# Reading a nanobody interface on a DUF2442 domain-containing protein

Target, a bacterial DUF2442 domain-containing protein (possibly one domain of it): MFYPIAVKALPSYKLHIEYSDGVIGKLDVSHLVGKGVFAFWNDYHNFEKVYISHNRAIAWSDEIDICPDAAYMEITGKTPHEVFPTLRKELVHA

Starting binder, a 120-residue nanobody: QVQLQESGGGSVQAGGSLRLSCVASGSVFSLGRMDWYRQAPGKQRELVAGITRSGLTSYGDFVKGRFTISRDNAKNTVYLQMDSLKPEDTAVYYCAAPTLSSGSRPGFYWGHGTQVTVSS

The predicted pose of the binder on its target:
């Protein structure tokens, strides 16, 4: 099982993220800026306050976060079935 | 919430080509990864291709260079160019996108599917 262990904001709405399995990468979230709850990021100091939450989410508040599994797949290019063997079975029966 | 709409399916003779499109709307809650899956009657749904927002691609083993996934981020659209089609490629092709929601496992949004039929 993998989960994020560290995150920090980089310039240009990028995140440096480290996972428990040793994966490290950058995630570009600039396409979300200003949309819905991510209007919060319009002040860049708000974006810089990213943290790993108690629930192991990549978060800016209790109300603003991104899915760490989606981030992992974006960073690695891996497909859901490569990452989650049990999800592979679920996709077959969906 | 993301909505996915496939298009471009149809009938073609073996050796022919088709281009599938998947348009995503409401992608505010998506990091932008989109995948193509297919399911033939009586068979398991299987990965065809996937592409990250940044352009990293992956393909199912059966593709063997015959299909190419690409994207246009400005249009929230992903394409599957299918060349050298074989009768065994006959299936319903589904577009899928992981959700942005927090939690231990991603959810997925699925399109309704588009039929591809390849006759010998």
């Amino acid at each position: 099982m993998f989960y994020p262990i560290a995150v920090k904001a980089l310039p240009s709405y990028k995140l440096h993220i480290e996972y428990s399995d040793g994966v490290i990468g950058k995630l570009d979230v600039s396409h979300l800026v200003g949309k819905g709850v991510f209007a919060f990021w319009n002040d860049y100091h708000n974006f810089e306050k990213v943290y790993i939450s108690h629930n192991r989410a990549i978060a800016w508040s209790d109300e603003i976060d991104i899915c760490p599994d989606a981030a992992y797949m974006e960073i690695t290019g891996k497909t859901p079935h490569e990452v989650f063997p049990t999800l592979r079975k679920e996709l077959v029966h969906a | 919430q993301v909505q996915l709409q496939e298009s471009g399916g149809g009938s073609v003779q073996a050796g022919g080509s088709l281009r599938l499109s998947c348009v995503a709307s409401g992608s505010v809650f998506s990091l932008g990864r989109m995948d193509w899956y297919r399911q033939a009657p009586g068979k398991q749904r299987e990965l065809v291709a996937g592409i990250t927002r940044s352009g990293l691609t992956s393909y199912g083993d059966f593709v063997k260079g015959r299909f190419t996934i690409s994207r246009d981020n400005a249009k929230n659209t992903v394409y599957l160019q299918m060349d050298s089609l074989k009768p065994e490629d006959t299936a319903v092709y589904y577009c899928a996108a992981p959700t942005l929601s927090s939690g231990s496992r991603p959810g997925f949004y699925w399109g309704h599917g588009t039929q591809v039929t390849v006759s010998s």

The site combines helical target residues, including H31, A70, M73, E74 and P80, with strand residue D65 and loop residues such as C67 and G77 to T79. The nanobody's CDR1 and CDR2 loops meet the region around target H31 and E74, while CDR3 reaches D65, C67 and F84.

Nothing here is measured: all structures and outcomes are computed predictions. Numbering is sequential along each chain, with no antibody scheme. Every substitution is in the binder, and each trial is compared with the parent, the best design so far.

## Trial 1

What does T52→S + S58→L do in CDR2?

Prediction: The pair is expected to impair binding greatly, and the starting design remains the parent. Binder T52 rests against target E74, while S58 grazes target G77 and T79. Serine removes a methyl group and leucine adds bulk, but the variant cannot be placed reliably, so neither effect can be confirmed.

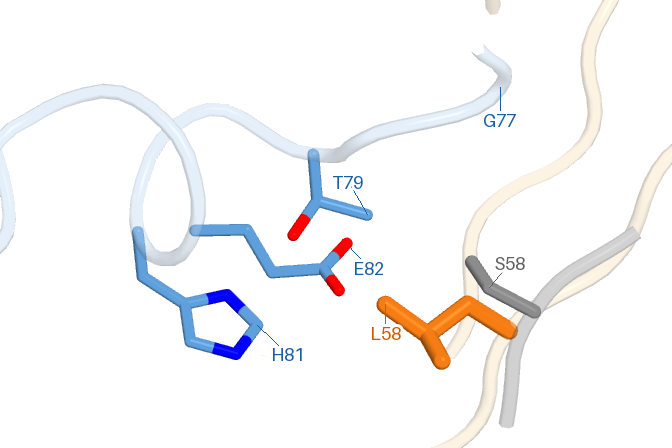
S58→L near target G77, T79 and H81, with the old side chain gray, the new one orange and target residues blue. Here and below, any dashes link polar atoms that lie close in one sampled model; the text follows the consensus of the predictions, so the two can differ.

## Trial 2

How does D35→V + R53→K fare?

Prediction: It scores far below the parent and has no dependable binding geometry. In CDR2, R53 lies against target H31, hydrogen-bonds to it, and bonds through its backbone to target E74. Lysine keeps the charge but lacks arginine's flat, branched tip. Valine removes a charge from CDR1 at the edge of target P80. Either could matter.

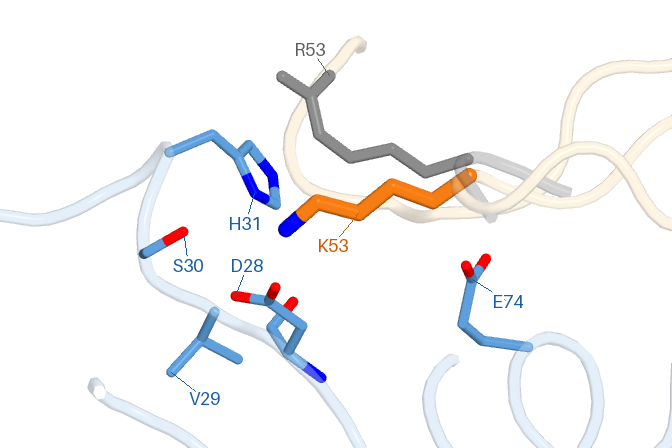
R53→K, laid onto the parent's pose, near target H31 and E74.

## Trial 3

What follows from S101→N + S104→H in CDR3?

Prediction: The variant is about level with the parent, which stays. Binder N101 brushes target C67 just as serine does, H104 gives up a faint contact with target D69, and framework W110 gains one with target A94. These marginal positions appear to tolerate the larger polar side chains without profiting from them.

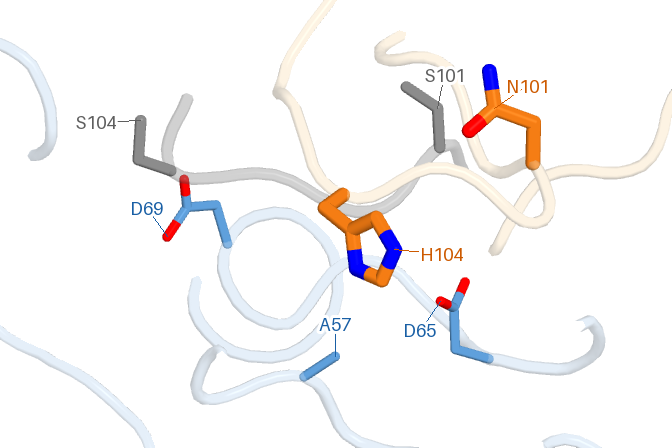
S101→N + S104→H near target A57, D65 and D69.

## Trial 4

What is the effect of D35→R + S101→T?

Prediction: The variant is far inferior by the score, and its placement is uncertain. Binder D35 and S101 only skim target P80 and C67, respectively, so their contacts do not explain the drop. Reversing the charge at 35 is the more drastic change and might disturb neighbouring binder residues, though threonine could also contribute.

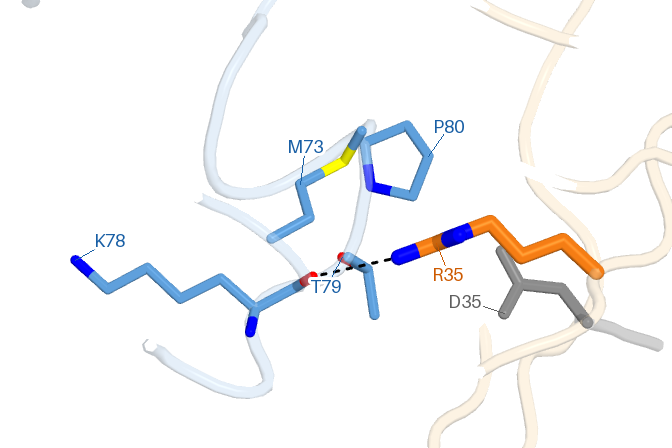
D35→R near target M73, T79 and P80.

## Trial 5

Where does T52→K + R105→H leave the design?

Prediction: It lands far below the parent, with no trustworthy model of the complex. Lysine might seem a natural partner for acidic target E74, but it is much longer than the threonine resting there and may not fit. Binder R105, in CDR3, has no lasting target contact to lose.

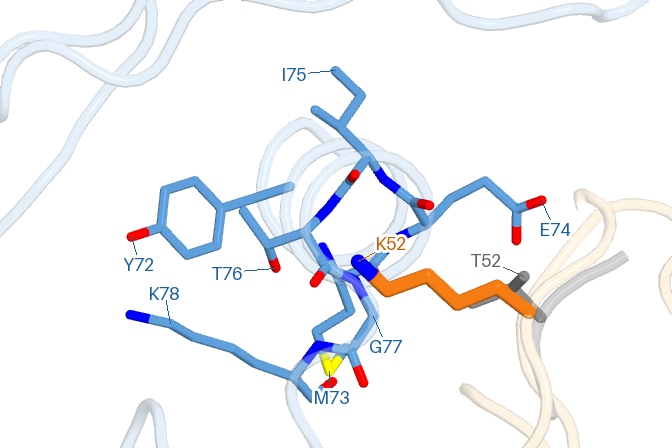
T52→K, laid onto the parent's pose, near target M73, E74 and G77.

## Trial 6

What happens with S30→K + T52→S?

Prediction: A large loss of binding is predicted, and the binder finds no clear position. In CDR1, S30 hydrogen-bonds to target H31 through its backbone, which lysine could in principle still do. T52→S has now appeared in two poor variants, suggesting that threonine's fit against target E74 matters.

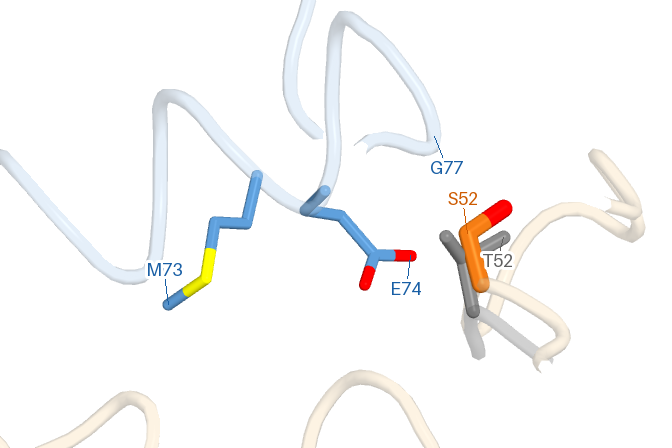
T52→S near target M73, E74 and G77.

## Trial 7

How does S54→R + R105→I compare?

Prediction: It is inferior by the score. Binder R54 keeps the backbone hydrogen bond to target E74 and adds a bond to the backbone of target I75, while binder R33 gains contact with target M73. I105, like the arginine it replaces, makes no persistent contact. These gains leave the decline unexplained.

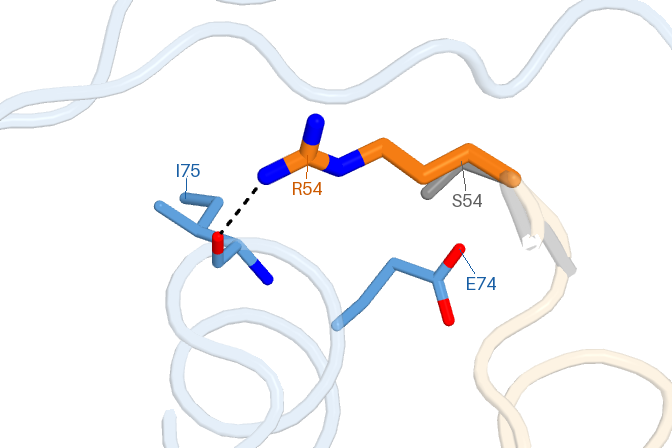
S54→R near target E74 and I75.

## Trial 8

What comes of R33→S + S54→D?

Prediction: The pair is predicted to impair binding severely, leaving no credible docked arrangement. In CDR1, R33 hydrogen-bonds to the backbone of target G77 and K78 and lies along T79, a reach serine cannot match. Aspartate at 54 also brings negative charge close to target E74. Both are plausible costs.

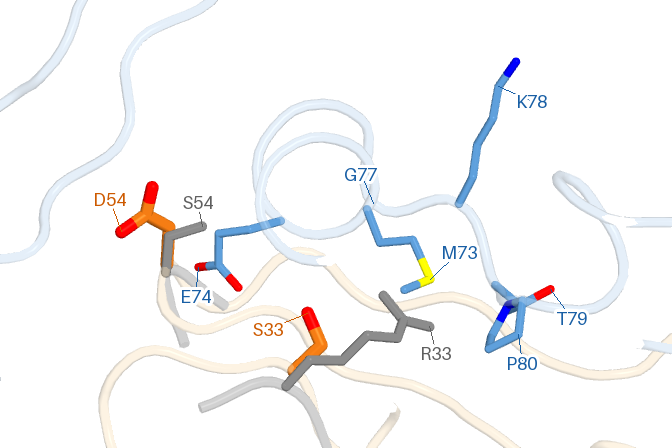
R33→S + S54→D, laid onto the parent's pose, near target E74, G77, K78 and T79.

## Trial 9

What does L31→I + D35→G do in CDR1?

Prediction: The variant scores far below the parent and cannot be positioned with confidence. Binder L31 nestles against target L27, A70 and A71, and isoleucine's earlier branch may suit that nonpolar patch less well. Glycine removes the side chain at 35, the third different replacement there to accompany a large drop.

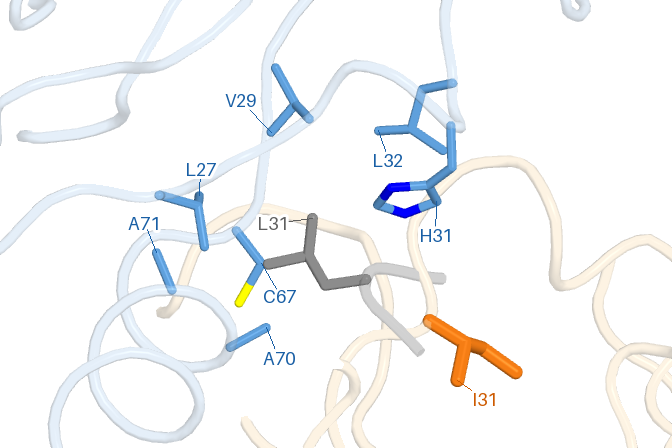
L31→I near target L27, A70 and A71.

## Trial 10

How does the design respond to R53→S + R105→L?

Prediction: It is much inferior by the score, with an unresolved binding mode. Serine is probably too short to reproduce the way binder R53 covers and hydrogen-bonds to target H31. The pair also removes two positive charges, so an indirect effect of changing R105 remains possible.

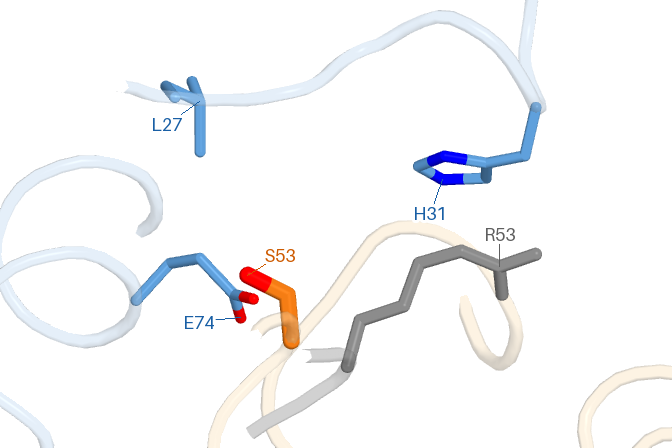
R53→S, laid onto the parent's pose, near target L27, H31 and E74.

## Trial 11

What results from L31→N + R105→P?

Prediction: The pair is predicted to impair binding. Polar N31 no longer holds leucine's contacts with target L27, A70 and A71, and P105 has no regular target partner. Binder S54 gains a hydrogen bond to target E74, but S102 loses its bond to target D65. Lost nonpolar contact and a CDR3 constrained by proline are both possible causes.

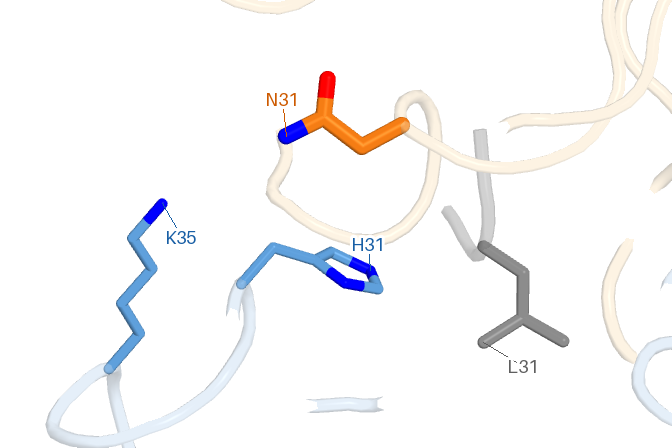
L31→N, with the old binder laid onto the new pose, near target H31 and K35.

## Trial 12

What is the outcome of D35→N + S58→L?

Prediction: The variant falls far below the parent, and no reliable complex emerges. Asparagine nearly preserves aspartate's shape beside target P80 but lacks its charge, as does every replacement so far at binder 35. That charge may matter, although leucine could also crowd target G77 and T79.

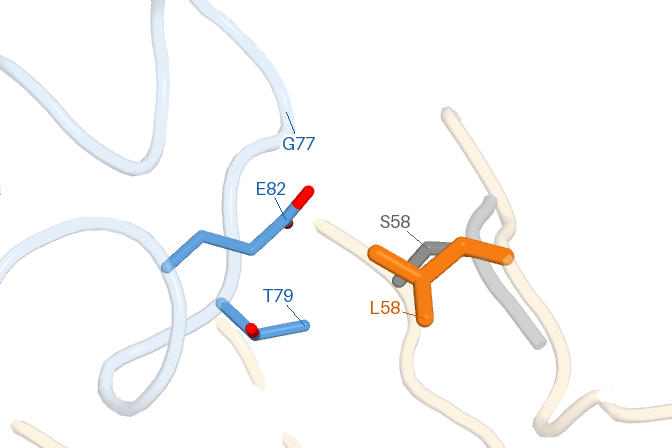
S58→L near target G77, T79 and E82.

## Trial 13

How does T52→R + S102→I perform?

Prediction: It is expected to impair binding sharply, and the binder's orientation is uncertain. Arginine puts a long side chain where compact threonine meets target E74. In CDR3, isoleucine removes the hydroxyl with which S102 can hydrogen-bond to target D65. Their shares of the loss cannot be separated.

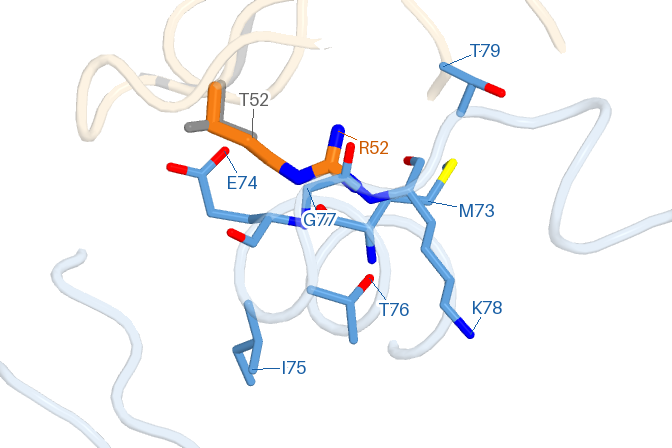
T52→R, laid onto the parent's pose, near target M73, E74 and G77.

## Trial 14

What does S58→T + R105→W bring?

Prediction: It scores below the parent, which is still the starting design. Binder T58 hydrogen-bonds to the backbone of target G77 and leans on T79, while W105 settles against target F84, T86 and L87. The new contacts do not account for the result. Every variant so far that replaces R105 declines, hinting at an indirect role for that arginine.

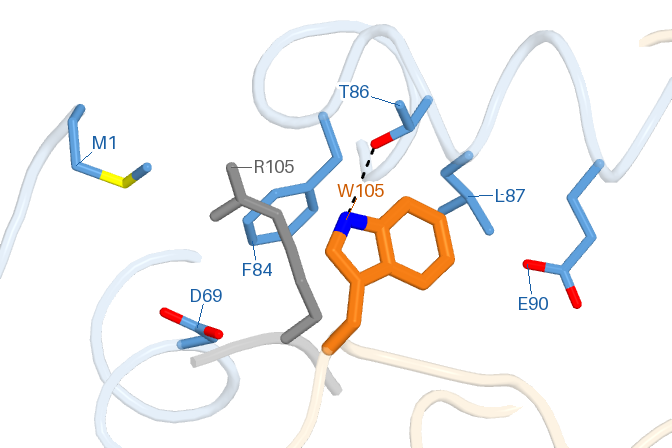
R105→W near target F84, T86 and L87.

## Trial 15

What happens when CDR3 receives P98→V + T99→D?

Prediction: The pair is predicted to improve binding greatly, and the variant becomes the parent. Binder V98 keeps proline's contact with target M73 and adds A70, a good nonpolar match. D99 only grazes target C67 and A70.

CDR1 contacts change too. Binder F29 gains target L32 and F38, and R33 gains target M73. Meanwhile, binder S30 loses its backbone bond to target H31, and binder L31 leaves target L27 and A70. Removing proline may let the loops settle differently, but neither substitution is tested alone.

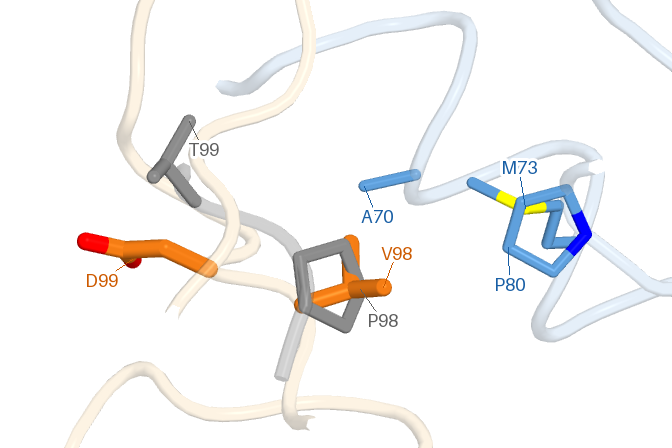
P98→V + T99→D near target A70, M73 and P80.

## Trial 16

How does F29→Y + S30→L in CDR1 compare?

Prediction: The variant is superior by the score and becomes the parent, carrying V98 and D99 forward. Binder Y29 keeps phenylalanine's contacts with target L32 and K35, gives up F38, and hydrogen-bonds through its backbone to target H31. Binder L30 lightly meets target L32 and F38.

In CDR3, S101 gains a bond to the backbone of target D65, while L100 loses contact with target A71. The gain may come from better seating of the loops, since the new bond at 29 does not use tyrosine's hydroxyl.

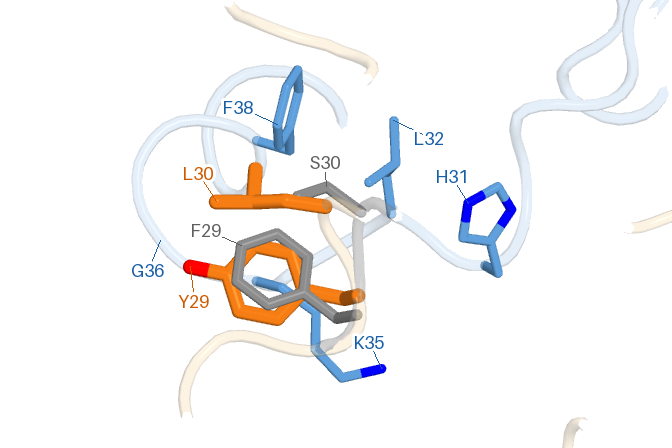
F29→Y + S30→L near target H31, L32, K35 and F38.

## Trial 17

What follows from R53→Q + G103→D?

Prediction: The variant scores far below the parent and is set aside. Binder Q53 still touches target H31 and keeps the backbone bond to target E74, but loses arginine's hydrogen bond to H31. In CDR3, D103 loses glycine's backbone bond to target D65, perhaps through charge repulsion or reduced flexibility.

The bonds from binder Y29 to target H31 and from binder S101 to target D65 also vanish, as does the contact of binder L56 with target G77. Binder R33 and F108 gain target T79 and F84, respectively, apparently too little to compensate.

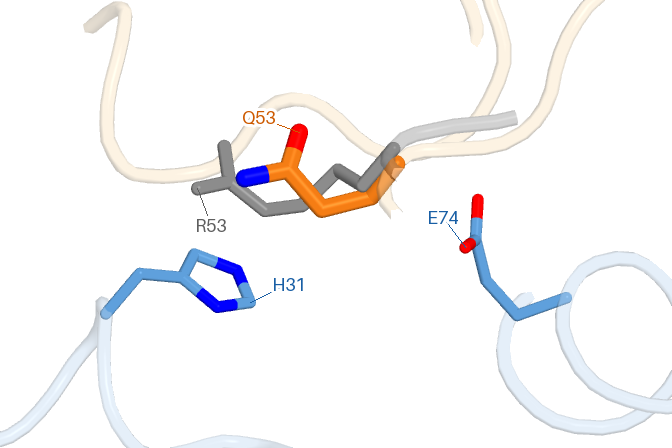
R53→Q near target H31 and E74.

## Trial 18

What is the effect of T52→L + D99→Y?

Prediction: The pair is predicted to impair binding greatly, so the parent stays. Binder L52 still rests against target E74, and Y99 skims target C67 and A70 as aspartate does. Binder L56 loses target G77, a small change that hardly explains the drop. Position 52 may need threonine's particular shape, or position 99 may favor aspartate.

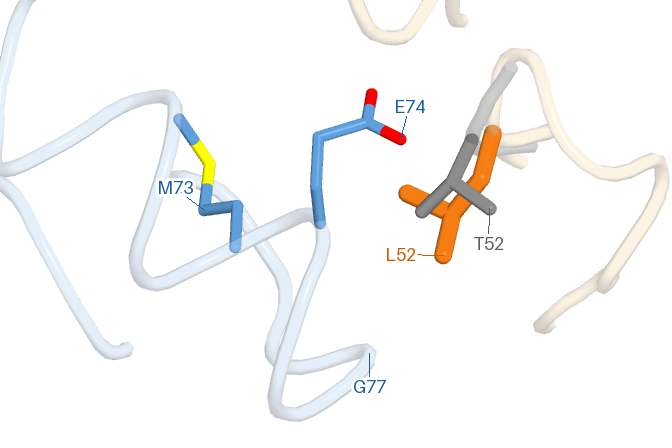
T52→L near target M73, E74 and G77.

## What this target wants from a binder

The best design comes from trial 16 and carries F29→Y + S30→L + P98→V + T99→D. It scores far above the start, and its interface is modelled with confidence.

Final binder: QVQLQESGGGSVQAGGSLRLSCVASGSVYLLGRMDWYRQAPGKQRELVAGITRSGLTSYGDFVKGRFTISRDNAKNTVYLQMDSLKPEDTAVYYCAAVDLSSGSRPGFYWGHGTQVTVSS

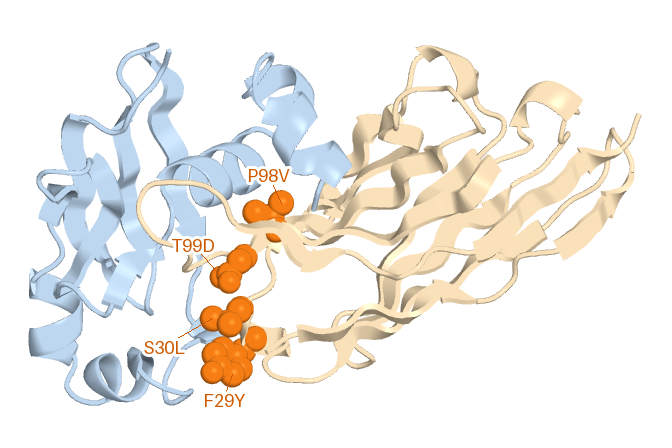
The whole final complex, with the target pale blue, the binder pale orange and side chains that differ from the start as orange spheres.

The predictions favor an aromatic residue at binder 29 against target L32 and K35, and a compact nonpolar one at 98 against target A70 and M73. These arrive with L30 and D99, respectively, so the credit belongs to each pair.

They also favor keeping the polar anchors: binder R33 reaching the backbone of target G77 and K78, R53 against target H31, and T52 beside target E74. In CDR3, binder L100 pairs backbones with target C67, while small S101 and G103 hydrogen-bond to target D65. Binder P106, F108 and W110 add ring contacts with target F84, L87 and L91, respectively.

The predictions argue against replacing binder T52 or R53, and against replacing D35 or R105 despite their scant target contact. Acidic side chains near target D65 or E74 and leucine at binder 58 also accompany large losses. All these cautions rest on paired substitutions, and added contacts alone do not guarantee better predicted binding.